The target was an FAD/NAD(P)-binding domain-containing protein from Alicyclobacillaceae.

Target sequence, possibly a single domain: MDVLIIGGGVAGLSCALYTRKAGMKTLVLDQQKSQISQVKAVFNYPGVAQPISGDQWLSEARQQVTQLGGEIVTATVTGFTTKDRPYTVQTEDGQSYTAPYLVLAVNLGYELLTKHDFTLSVNEHVPSKKIRYVNETSFDGKTPYEGIYVAGLLANVPSQSVIAAGQGAFVGVQIASDFLQKPFMWHD

Starting antibody Fv, numbered sequentially along each chain: VH: EVQLVESGAEVKKPGSSVKVSCKASGGTFSKAEYSWVRQAPGQGLEWMGGIYPEYGKINYAQKFQGRVTITADRSTSTVYMELSGLRSEDTAVYYCARRDDDDPDDETTLWGRGTLVTVSS VL: QSVLTQPPSASGTPGQRVTISCSGSSSDIDDNEVYWYQQLPGTAPKLLIYRDNKRASGVPDRFSGSKSGTSASLAISGLRSEDEADYYCATEDLFDIIKVFGGGTKLTVL

Here is the predicted structure of the unmutated complex.
């Protein structure tokens, strides 16, 4: 694999779409805990004129990824490496996956993140104050570890699906550009 | 030290409304989440809704949607809950609860003493 | 409609360990944070456990919380007569300020 994306929500699938368009071997490890799955009708996403359920949005996004040759596996991540590239991800079923690019597109829990020297702050865009983001990240999702990115709420974006999609796609474009050693652009 | 002072007990007729207040003192009013939770005699706790004044965020339990209104007044550090269309089954103690999560490793929840609202003909 | 199910009652003798369960769907339990409250007779509730397994300040370490999948548990070790109370689980949404309470468990110390 060229890219491992932990999280099959809006940000993760958006990222995967772009890395696949760039020809990168892309695997999404989906824990099936996406916030949008709880939405009965999506009204706040430009271009979706007829409201669909969050589950239907996810189903259609997954089809886009798999039609481009991306792979999506249901798995719960229990650990990952940050010391040496390529990075390894362990799952609860005992499987192990390795890639030079890693995207953290779901909250893996405080203990797992701080174990790897990530520091966390409250995402002040989310009113519960229960969601945290990785310190020193911005909309580009870059972390101190080369080839490791954060996407979605971990990158301190508001809890809005269209924003998560845009930021996830931006992470995908950056990874693709680094992989290809030139600016990547998808124009149809 | 934060304290919650709730309004006094009330007796109401069916079909009327009640407005219960919860004044917070000794802390930063707007930087906490306030919930209204009721308990009918001999029954369990029932969440009615909440407000986070700093963000202007309000949520209501589906059961009370359309009957409950929660507001906050920053100038008096007071949260209000108004319940309309009262019935005898609305007889309960109404609690105000304040969640402070500035330190995620030392979160607190402070409960008021409760306000008894009795609905009788 | 979120529903958290607790046994209506539980009992134990002093010194024993008791466990109070809180059951729901995966979207109720696994996707949210679980809180536990103690309500002594005639008093307002008191926070025991926040964020699944964190003890509130001043709560003895014989109280512990855990969760797995569709279930959460409050365990009380070294049971004491003063632990006789009603115990409520609750979930708090990760994004909005939405809460759900369980039906409560009356704990009797024999």
């Amino acid at each position: 694999m060229d890219v491992l994306i932990i999280g099959g929500g809006v940000a993760g699938l958006s990222c995967a779409l772009y890395t696949r368009k760039a020809g990168m071997k892309t695997l999404v490890l989906d824990q099936q805990k996406s916030q949008i799955s709880q939405v009965k009708a999506v009204f706040n996403y430009p271009g979706v004129a007829q409201p669909i359920s969050g589950d239907q949005w996810l189903s259609e996004a997954r089809q886009q990824v798999t039609q481009l040759g991306g792979e999506i596996v249901t798995a719960t991540v229990t650990g990952f490496t940050t010391k040496d590239r390529p990075y390894t991800v362990q799952t609860e079923d005992g499987q192990s996956y390795t890639a030079p690019y890693l995207v953290l597109a779901v909250n893996l829990g405080y203990e797992l993140l701080t174990k790897h020297d990530f520091t966390l702050s409250v995402n002040e865009h989310v009113p519960s104050k229960k969601i945290r983001y990785v310190n020193e990240t911005s909309f580009d999702g870059k972390t101190p570890y080369e080839g490791i990115y954060v996407a979605g709420l971990l990158a301190n974006v508001p809890s809005q699906s269209v924003i998560a999609a845009g930021q996830g796609a931006f992470v995908g474009v950056q990874i693709a550009s680094d992989f290809l050693q030139k600016p990547f652009m998808w124009h149809d | 030290e934060v304290q919650l002072v709730e309004s006094g007990a009330e007796v109401k007729k069916p079909g009327s409304s009640v407005k219960v207040s919860c004044k917070a003192s000794g802390g930063t009013f707007s930087k906490a989440e306030y919930s209204w939770v009721r308990q009918a005699p001999g029954q369990g706790l029932e969440w009615m809704g909440g407000i986070y004044p700093e963000y202007g965020k309000i949520n209501y339990a589906q059961k009370f949607q359309g009957r409950v209104t929660i507001t906050a007044d920053r100038s008096t550090s007071t949260v209000y809950m108004e319940l309309s269309g009262l019935r005898s089954e609305d007889t309960a103690v109404y609690y105000c609860a304040r969640r402070d999560d500035d330190d995620p490793d030392d979160e607190t929840t402070l409960w008021g003493r409760g306000t008894l609202v009795t609905v009788s003909s | 409609q979120s529903v958290l199910t607790q046994p209506p009652s539980a009992s134990g003798t002093p010194g024993q360990r008791v466990t109070i369960s809180c059951s729901g769907s995966s979207s109720d339990i696994d996707d949210n944070e679980v809180y536990w409250y103690q309500q002594l007779p005639g008093t307002a509730p008191k926070l025991l456990i926040y964020r699944d397994n964190k003890r509130a300040s001043g709560v003895p370490d014989r109280f512990s919380g855990s969760k797995s999948g569709t279930s959460a548990s409050l365990a009380i070790s070294g049971l004491r007569s003063e632990d006789e109370a009603d115990y409520y689980c609750a979930t708090e949404d990760l994004f909005d300020i939405i809460k759900v309470f369980g039906g409560g468990t009356k704990l009797t110390v024999l």

All structures and binding effects described here are model predictions, and experiments might show something different.

The first step combined heavy-chain P104Q with light-chain Y35T, and predicted binding was reduced. In the starting design, heavy-chain P104 in CDR-H3 had rested against target R132, while light-chain Y35 in CDR-L1 had formed a hydrogen bond to target K130. The variant could not be placed with confidence, so its contacts were unknown. Threonine retains a hydroxyl but holds it much nearer the backbone, perhaps too far from the lysine, and glutamine replaces a rigid ring with a flexible polar chain. Either change could have been responsible, and the starting design remained the incumbent.

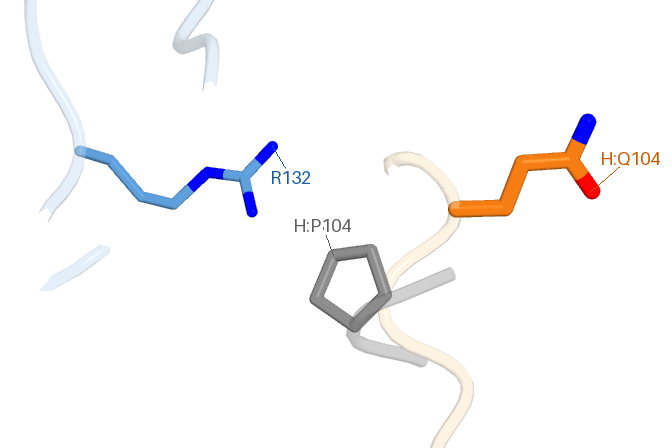
Heavy-chain P104Q near target R132, laid onto the earlier pose, with the old side chain in gray, the new one in orange and target residues in blue. Each close-up shows one of several predicted models, with close polar atoms joined by dashes; the text follows the consensus of the predictions, so the two can differ.

Heavy-chain R99Y together with light-chain E92K was predicted to diminish binding sharply. Heavy-chain R99 in CDR-H3 had been hydrogen-bonded to the backbone of target S128, although its positive charge lay close to target K130. Light-chain E92 in CDR-L3 had lain against that same lysine and formed a salt bridge with it. No reliable pose emerged. Turning the acidic partner of a lysine into another lysine would exchange attraction for repulsion, a plausible cause, though the tyrosine may have contributed. Both mutations were discarded.

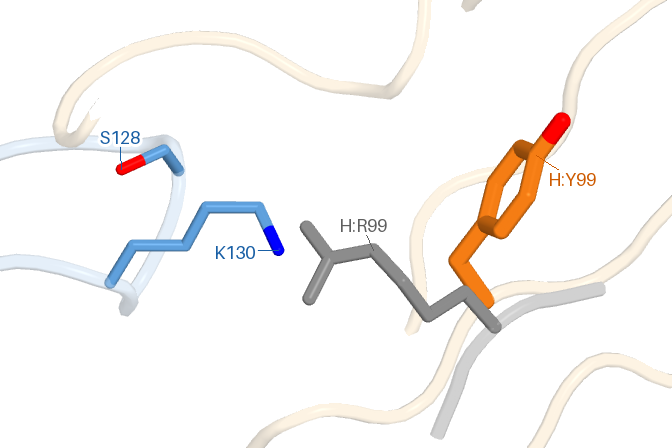
Heavy-chain R99Y with target S128 and K130, superimposed on the earlier pose.

With light-chain R51P alone, the modelled interface deteriorated severely. This CDR-L2 arginine had packed against target Y110, and the position of the proline variant was uncertain. Proline cannot offer an aromatic ring the long flank of an arginine, and it also restricts the backbone, so the cost may have come from lost packing or from a distorted loop. The incumbent kept its arginine.

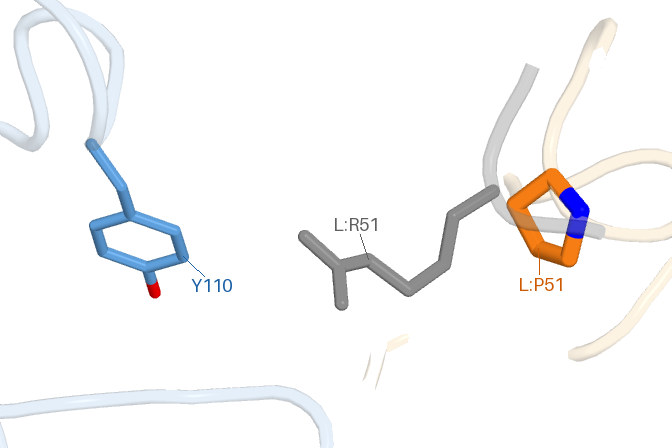
Light-chain R51P and target Y110.

Next came heavy-chain Y55R/D101N, which improved predicted binding. Heavy-chain Y55 in CDR-H2 had made a hydrogen bond to target E124 and leaned on target P127 and K129. Arginine preserved that packing, formed a salt bridge with E124 and donated hydrogen bonds to the target backbone at E124 and V126. Its reach and its positive, donor-rich tip apparently suited this loop, despite the nearby charge of K129.

In CDR-H3, heavy-chain D101 had packed on target K129, whereas the asparagine only grazed the area. Elsewhere, an unfavorable approach of heavy-chain E54 to target E124 disappeared, as did the bond from heavy-chain R99 to target S128. The arginine offered the more visible explanation, but neither mutation was tested alone. The pair became the new incumbent.

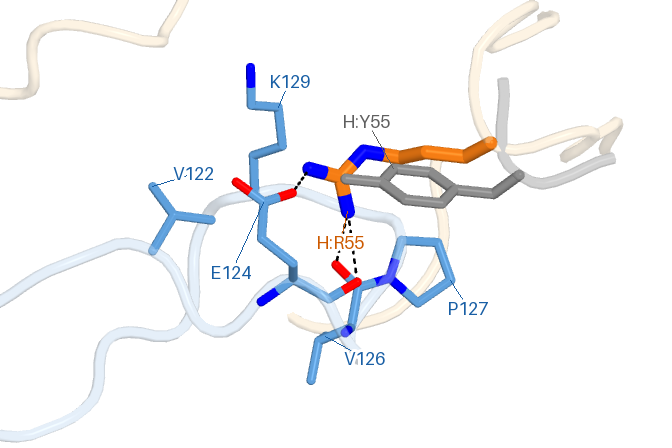
Heavy-chain Y55R beside target V122, E124, V126, P127 and K129.

Light-chain F95L/D96I, in CDR-L3, caused a large reduction in predicted binding. Light-chain F95 had nestled among target Q35, V126, I131 and L153, with its backbone hydrogen-bonded to that of target S128. Light-chain D96 had only brushed target P127 and S128. The variant yielded no trustworthy pose. Leucine is hydrophobic but lacks the broad face of phenylalanine and may have filled this largely nonpolar site poorly, although an effect of the isoleucine on the loop could not be excluded. Neither was kept.

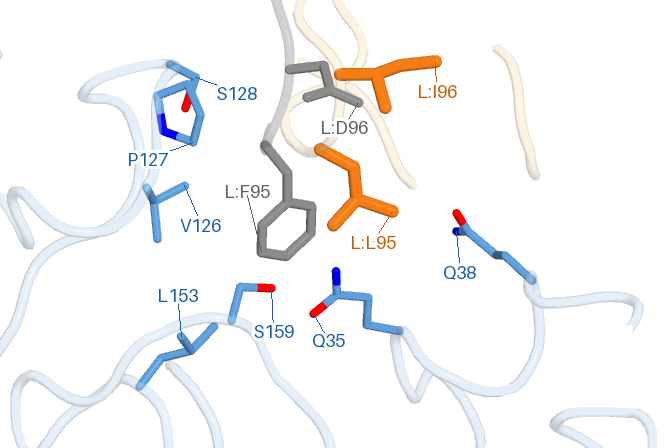
Light-chain F95L/D96I, laid onto the earlier pose, with target residues including Q35, V126, P127, S128 and L153.

The modelled interface deteriorated with heavy-chain R55V/D102N. Valine, short and unable to form side-chain hydrogen bonds, gave up the arginine's hold on target E124 and V126 and kept only a faint contact with target P127. In CDR-H3, heavy-chain D102 had formed a salt bridge with target K129, which the neutral asparagine scarcely reached. A hydrogen bond between light-chain D31 and target Q38 was also lost, and light-chain R51 came near the like charge of target R132. The loss of charge pairing probably mattered at one or both mutated sites, and the incumbent stood.

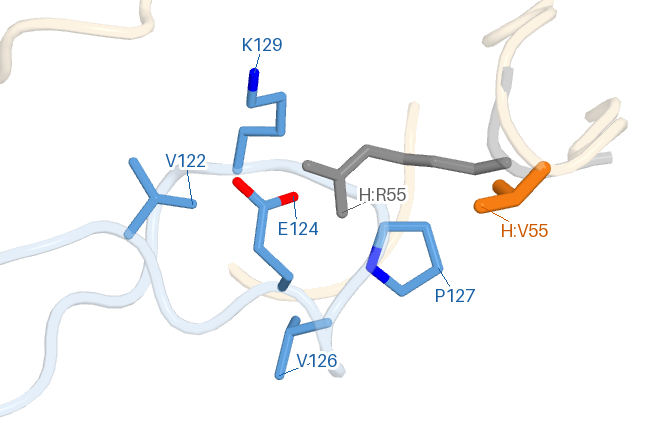
Heavy-chain R55V with target V122, E124, V126, P127 and K129.

The following step, heavy-chain E54L/P104I, was predicted to boost binding. Neither glutamate nor leucine at position 54 in CDR-H2 made a lasting contact with the target. At position 104, isoleucine packed against target Y110 and R132, just as proline had in the incumbent.

The differences appeared elsewhere. The backbone of heavy-chain K31 gained a hydrogen bond to target K129, heavy-chain N101 gained one to the backbone of that lysine, and heavy-chain Y52 bonded to target E124. Meanwhile heavy-chain R55 lost its salt bridge, its bond to target V126 and its packing on K129. Removing a proline and a charge may have let the loops settle differently, but the contacts at the mutated sites did not explain the gain. Both mutations passed into the incumbent.

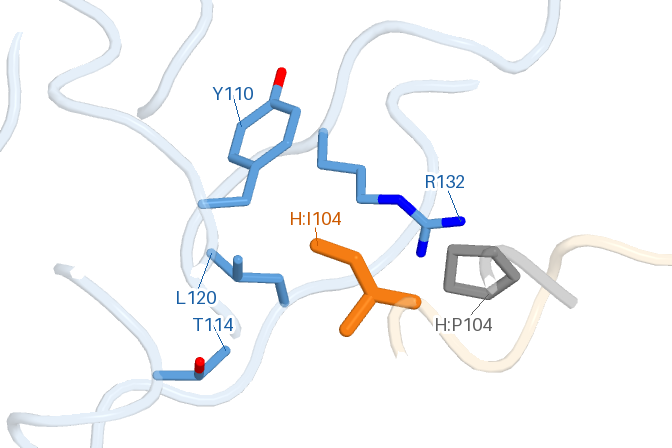
Heavy-chain P104I near target Y110, T114, L120 and R132.

Predicted binding was greatly reduced by heavy-chain K31V/R55W. Heavy-chain K31 in CDR-H1 had engaged target K129 through its backbone, and heavy-chain R55 had lain against target E124 while bonding to its backbone. The variant's placement was unreliable. Valine could in principle retain a backbone bond, though its branching might alter the loop, and a rigid, neutral tryptophan might struggle to reach where arginine had. The two effects could not be separated, and the pair was dropped.

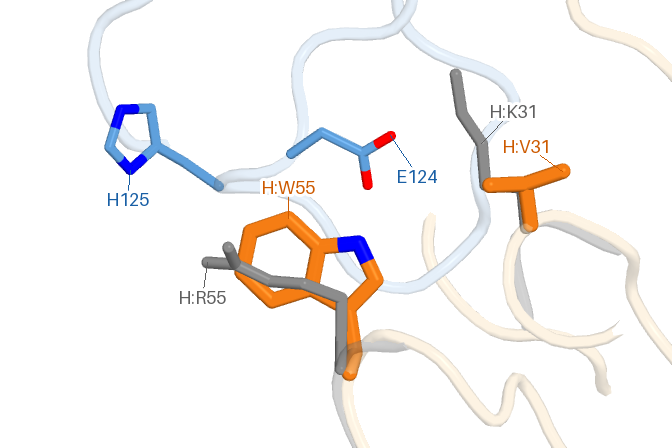
Heavy-chain K31V/R55W, overlaid on the earlier pose, with target E124 and H125.

Light-chain L94D/F95A was predicted to diminish binding substantially. In CDR-L3, light-chain L94 had packed against target K130 and bonded through its backbone to target S128. Light-chain F95 had contacted target Q35, V126, I131 and S159, besides making its own backbone bond to S128. No dependable pose was obtained. Alanine would leave the ring's site mostly empty, and aspartate would remove nonpolar surface even though its charge might seem to suit K130. Both substitutions of F95 had thus accompanied large losses, which suggested a need for the ring, although each came with a second mutation. The incumbent was retained.

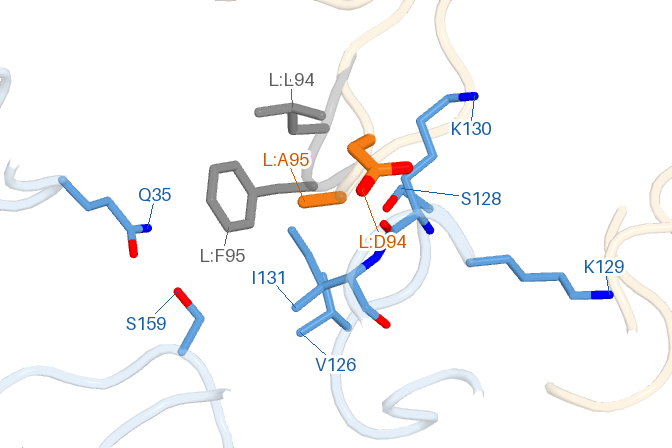
Light-chain L94D/F95A, laid onto the earlier pose, among target Q35, V126, S128, K129, K130, I131 and S159.

The modelled interface improved with heavy-chain K57Y. The CDR-H2 lysine had simply packed on target P127. Tyrosine maintained that contact and added a hydrogen bond to the backbone of target E124. Aromatic rings pack well against proline, and the hydroxyl probably let one side chain serve both parts of the target loop. Light-chain I97 also came to rest on P127, and light-chain D31 bonded to target Q38. As the only mutation in this step, K57Y could be credited with the gain, and it joined the incumbent.

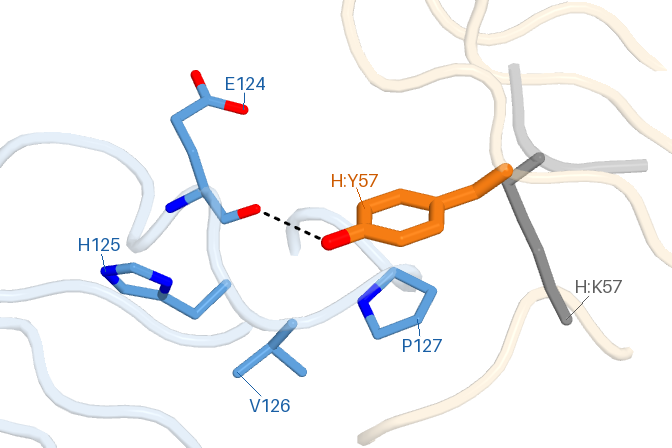
Heavy-chain K57Y alongside target E124, H125, V126 and P127.

Light-chain D31A/K99I left predicted binding essentially unchanged. Alanine at position 31 in CDR-L1 surrendered the aspartate's hydrogen bond and most of its packing with target Q38. Position 99 in CDR-L3 had no persistent target contact as either lysine or isoleucine. The bond to Q38 therefore seemed to be worth little, unless the second mutation offset its loss. The incumbent stayed in place.

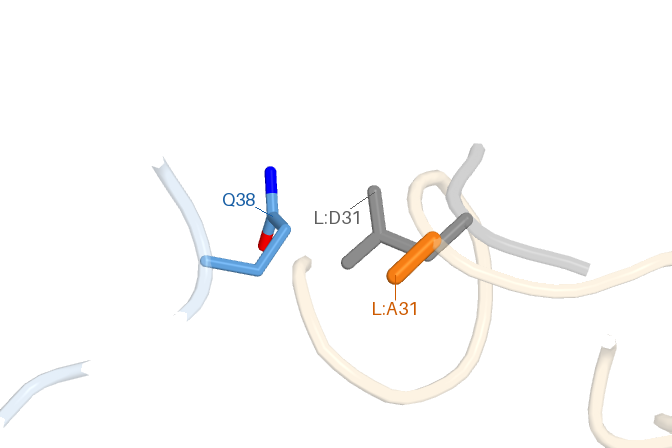
Light-chain D31A and target Q38.

Heavy-chain Y52W paired with light-chain E33I reduced predicted binding. In CDR-H2, tryptophan spread over target V122, E124, P127 and K129 but lacked the tyrosine's hydrogen bond to E124. In CDR-L1, isoleucine still packed against target K130 but could not replace the glutamate's salt bridge. Light-chain Y35 also exchanged its hydrogen bond to K130 for simple packing, light-chain L94 lost contact with that lysine, and the light-chain D31 bond to target Q38 disappeared. Broader nonpolar contact apparently did not compensate for leaving charged target residues with fewer polar partners. The variant was set aside.

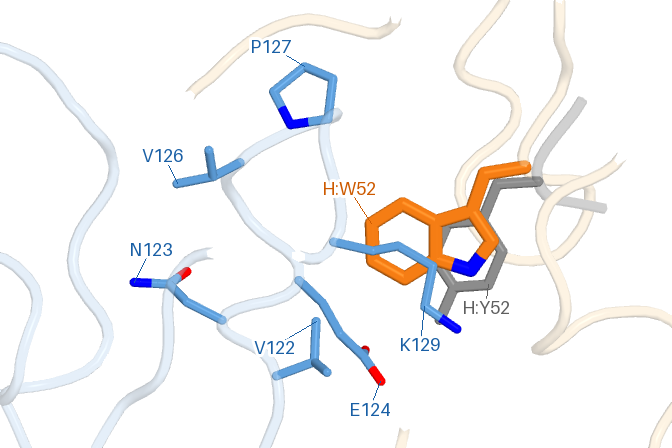
Heavy-chain Y52W with target V122, N123, E124, V126, P127 and K129.

With heavy-chain I104L, predicted binding was about the same. Leucine packed against target Y110 and R132 as isoleucine had, suggesting that the site tolerated either branching pattern. The bond from light-chain D31 to target Q38 vanished again, here without evident cost. Isoleucine remained in the incumbent.

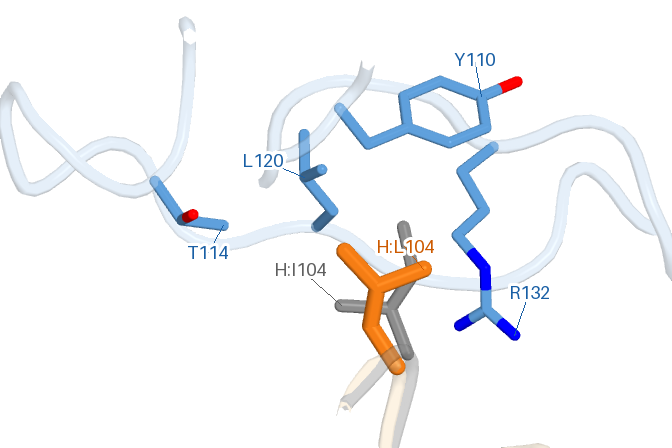
Heavy-chain I104L near target Y110, T114, L120 and R132.

The charge reversal heavy-chain D106K had no appreciable effect on the modelled interface. Neither side chain at this CDR-H3 position engaged the target consistently, which probably explained the tolerance. The mutation was not carried forward.

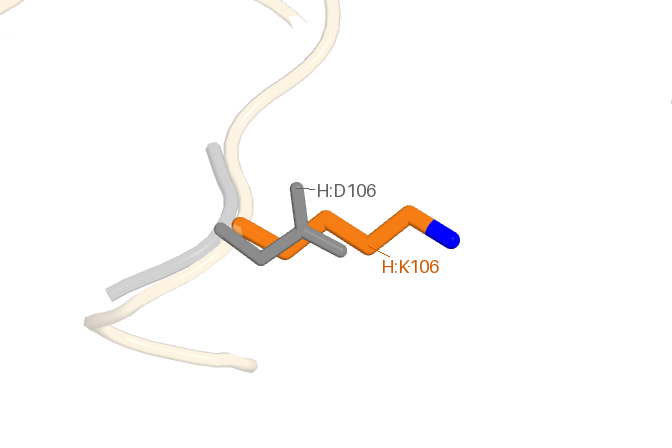
Heavy-chain D106K, with no target residue near enough to be drawn.

Heavy-chain Y57W with light-chain D31N left predicted binding effectively unchanged. Tryptophan packed against target E124 and P127 but lost the tyrosine's hydrogen bond to the target backbone, while asparagine reproduced the aspartate's contacts with target Q38. Heavy-chain R55 traded packing on E124 for a salt bridge with it, and light-chain L94 and I97 lost their packing on target K130 and P127, respectively. These gains and losses may have balanced, and the incumbent was kept.

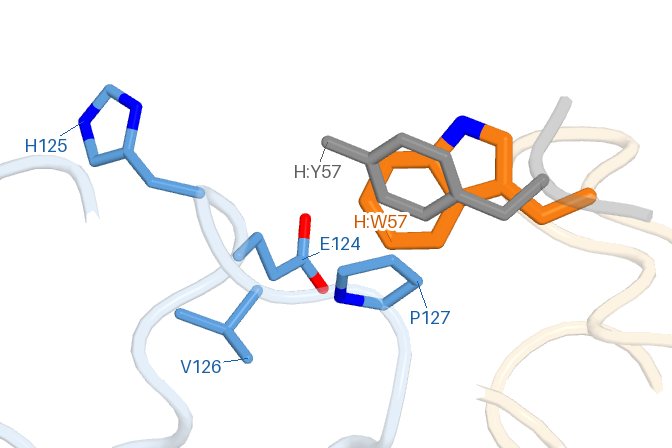
Heavy-chain Y57W beside target E124, H125, V126 and P127.

The best design overall carried heavy-chain E54L/Y55R/K57Y/D101N/P104I and the original light chain. Its predicted binding was greatly improved over the start, and its interface was modelled with confidence.

Final sequence: VH: EVQLVESGAEVKKPGSSVKVSCKASGGTFSKAEYSWVRQAPGQGLEWMGGIYPLRGYINYAQKFQGRVTITADRSTSTVYMELSGLRSEDTAVYYCARRDNDDIDDETTLWGRGTLVTVSS VL: QSVLTQPPSASGTPGQRVTISCSGSSSDIDDNEVYWYQQLPGTAPKLLIYRDNKRASGVPDRFSGSKSGTSASLAISGLRSEDEADYYCATEDLFDIIKVFGGGTKLTVL

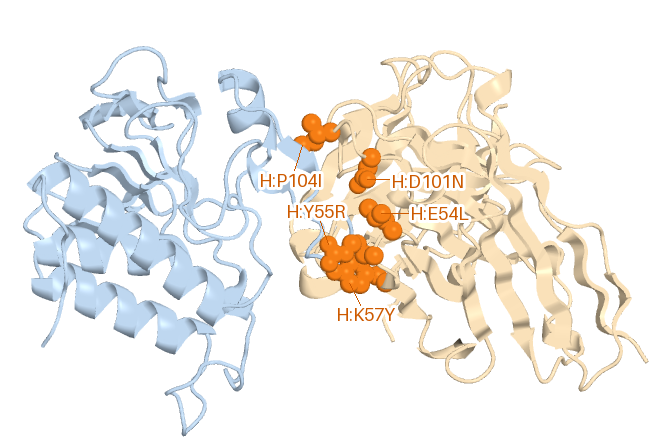
The final complex, with the target in pale blue, the binder in pale orange and the side chains that differ from the start as orange spheres.

The predictions favored a binder that gripped the target loop from E124 to R132 with both chains. Target E124 and P127 were well served by hydrogen-bond donors with long or aromatic side chains, namely heavy-chain Y52, R55 and Y57, with tryptophan a tolerated alternative at 57. Heavy-chain N101 and the backbone of heavy-chain K31 supplied hydrogen bonds to target K129. Target K130 appeared to need acidic and hydroxyl partners, provided by light-chain E33, E92 and Y35, with light-chain L94 packed alongside. The site around target V126, I131 and L153 favored the ring of light-chain F95, while target Y110 and R132 accepted isoleucine or leucine at heavy-chain 104. Light-chain 31 and 99 and heavy-chain 106 seemed permissive.

The changes to avoid, on evidence drawn mostly from paired mutations, were shrinking light-chain F95, removing or reversing the acidic charges around target K130, and replacing the polar contacts to target E124 with nonpolar packing. Proline at light-chain 51 was strongly disfavored even on its own.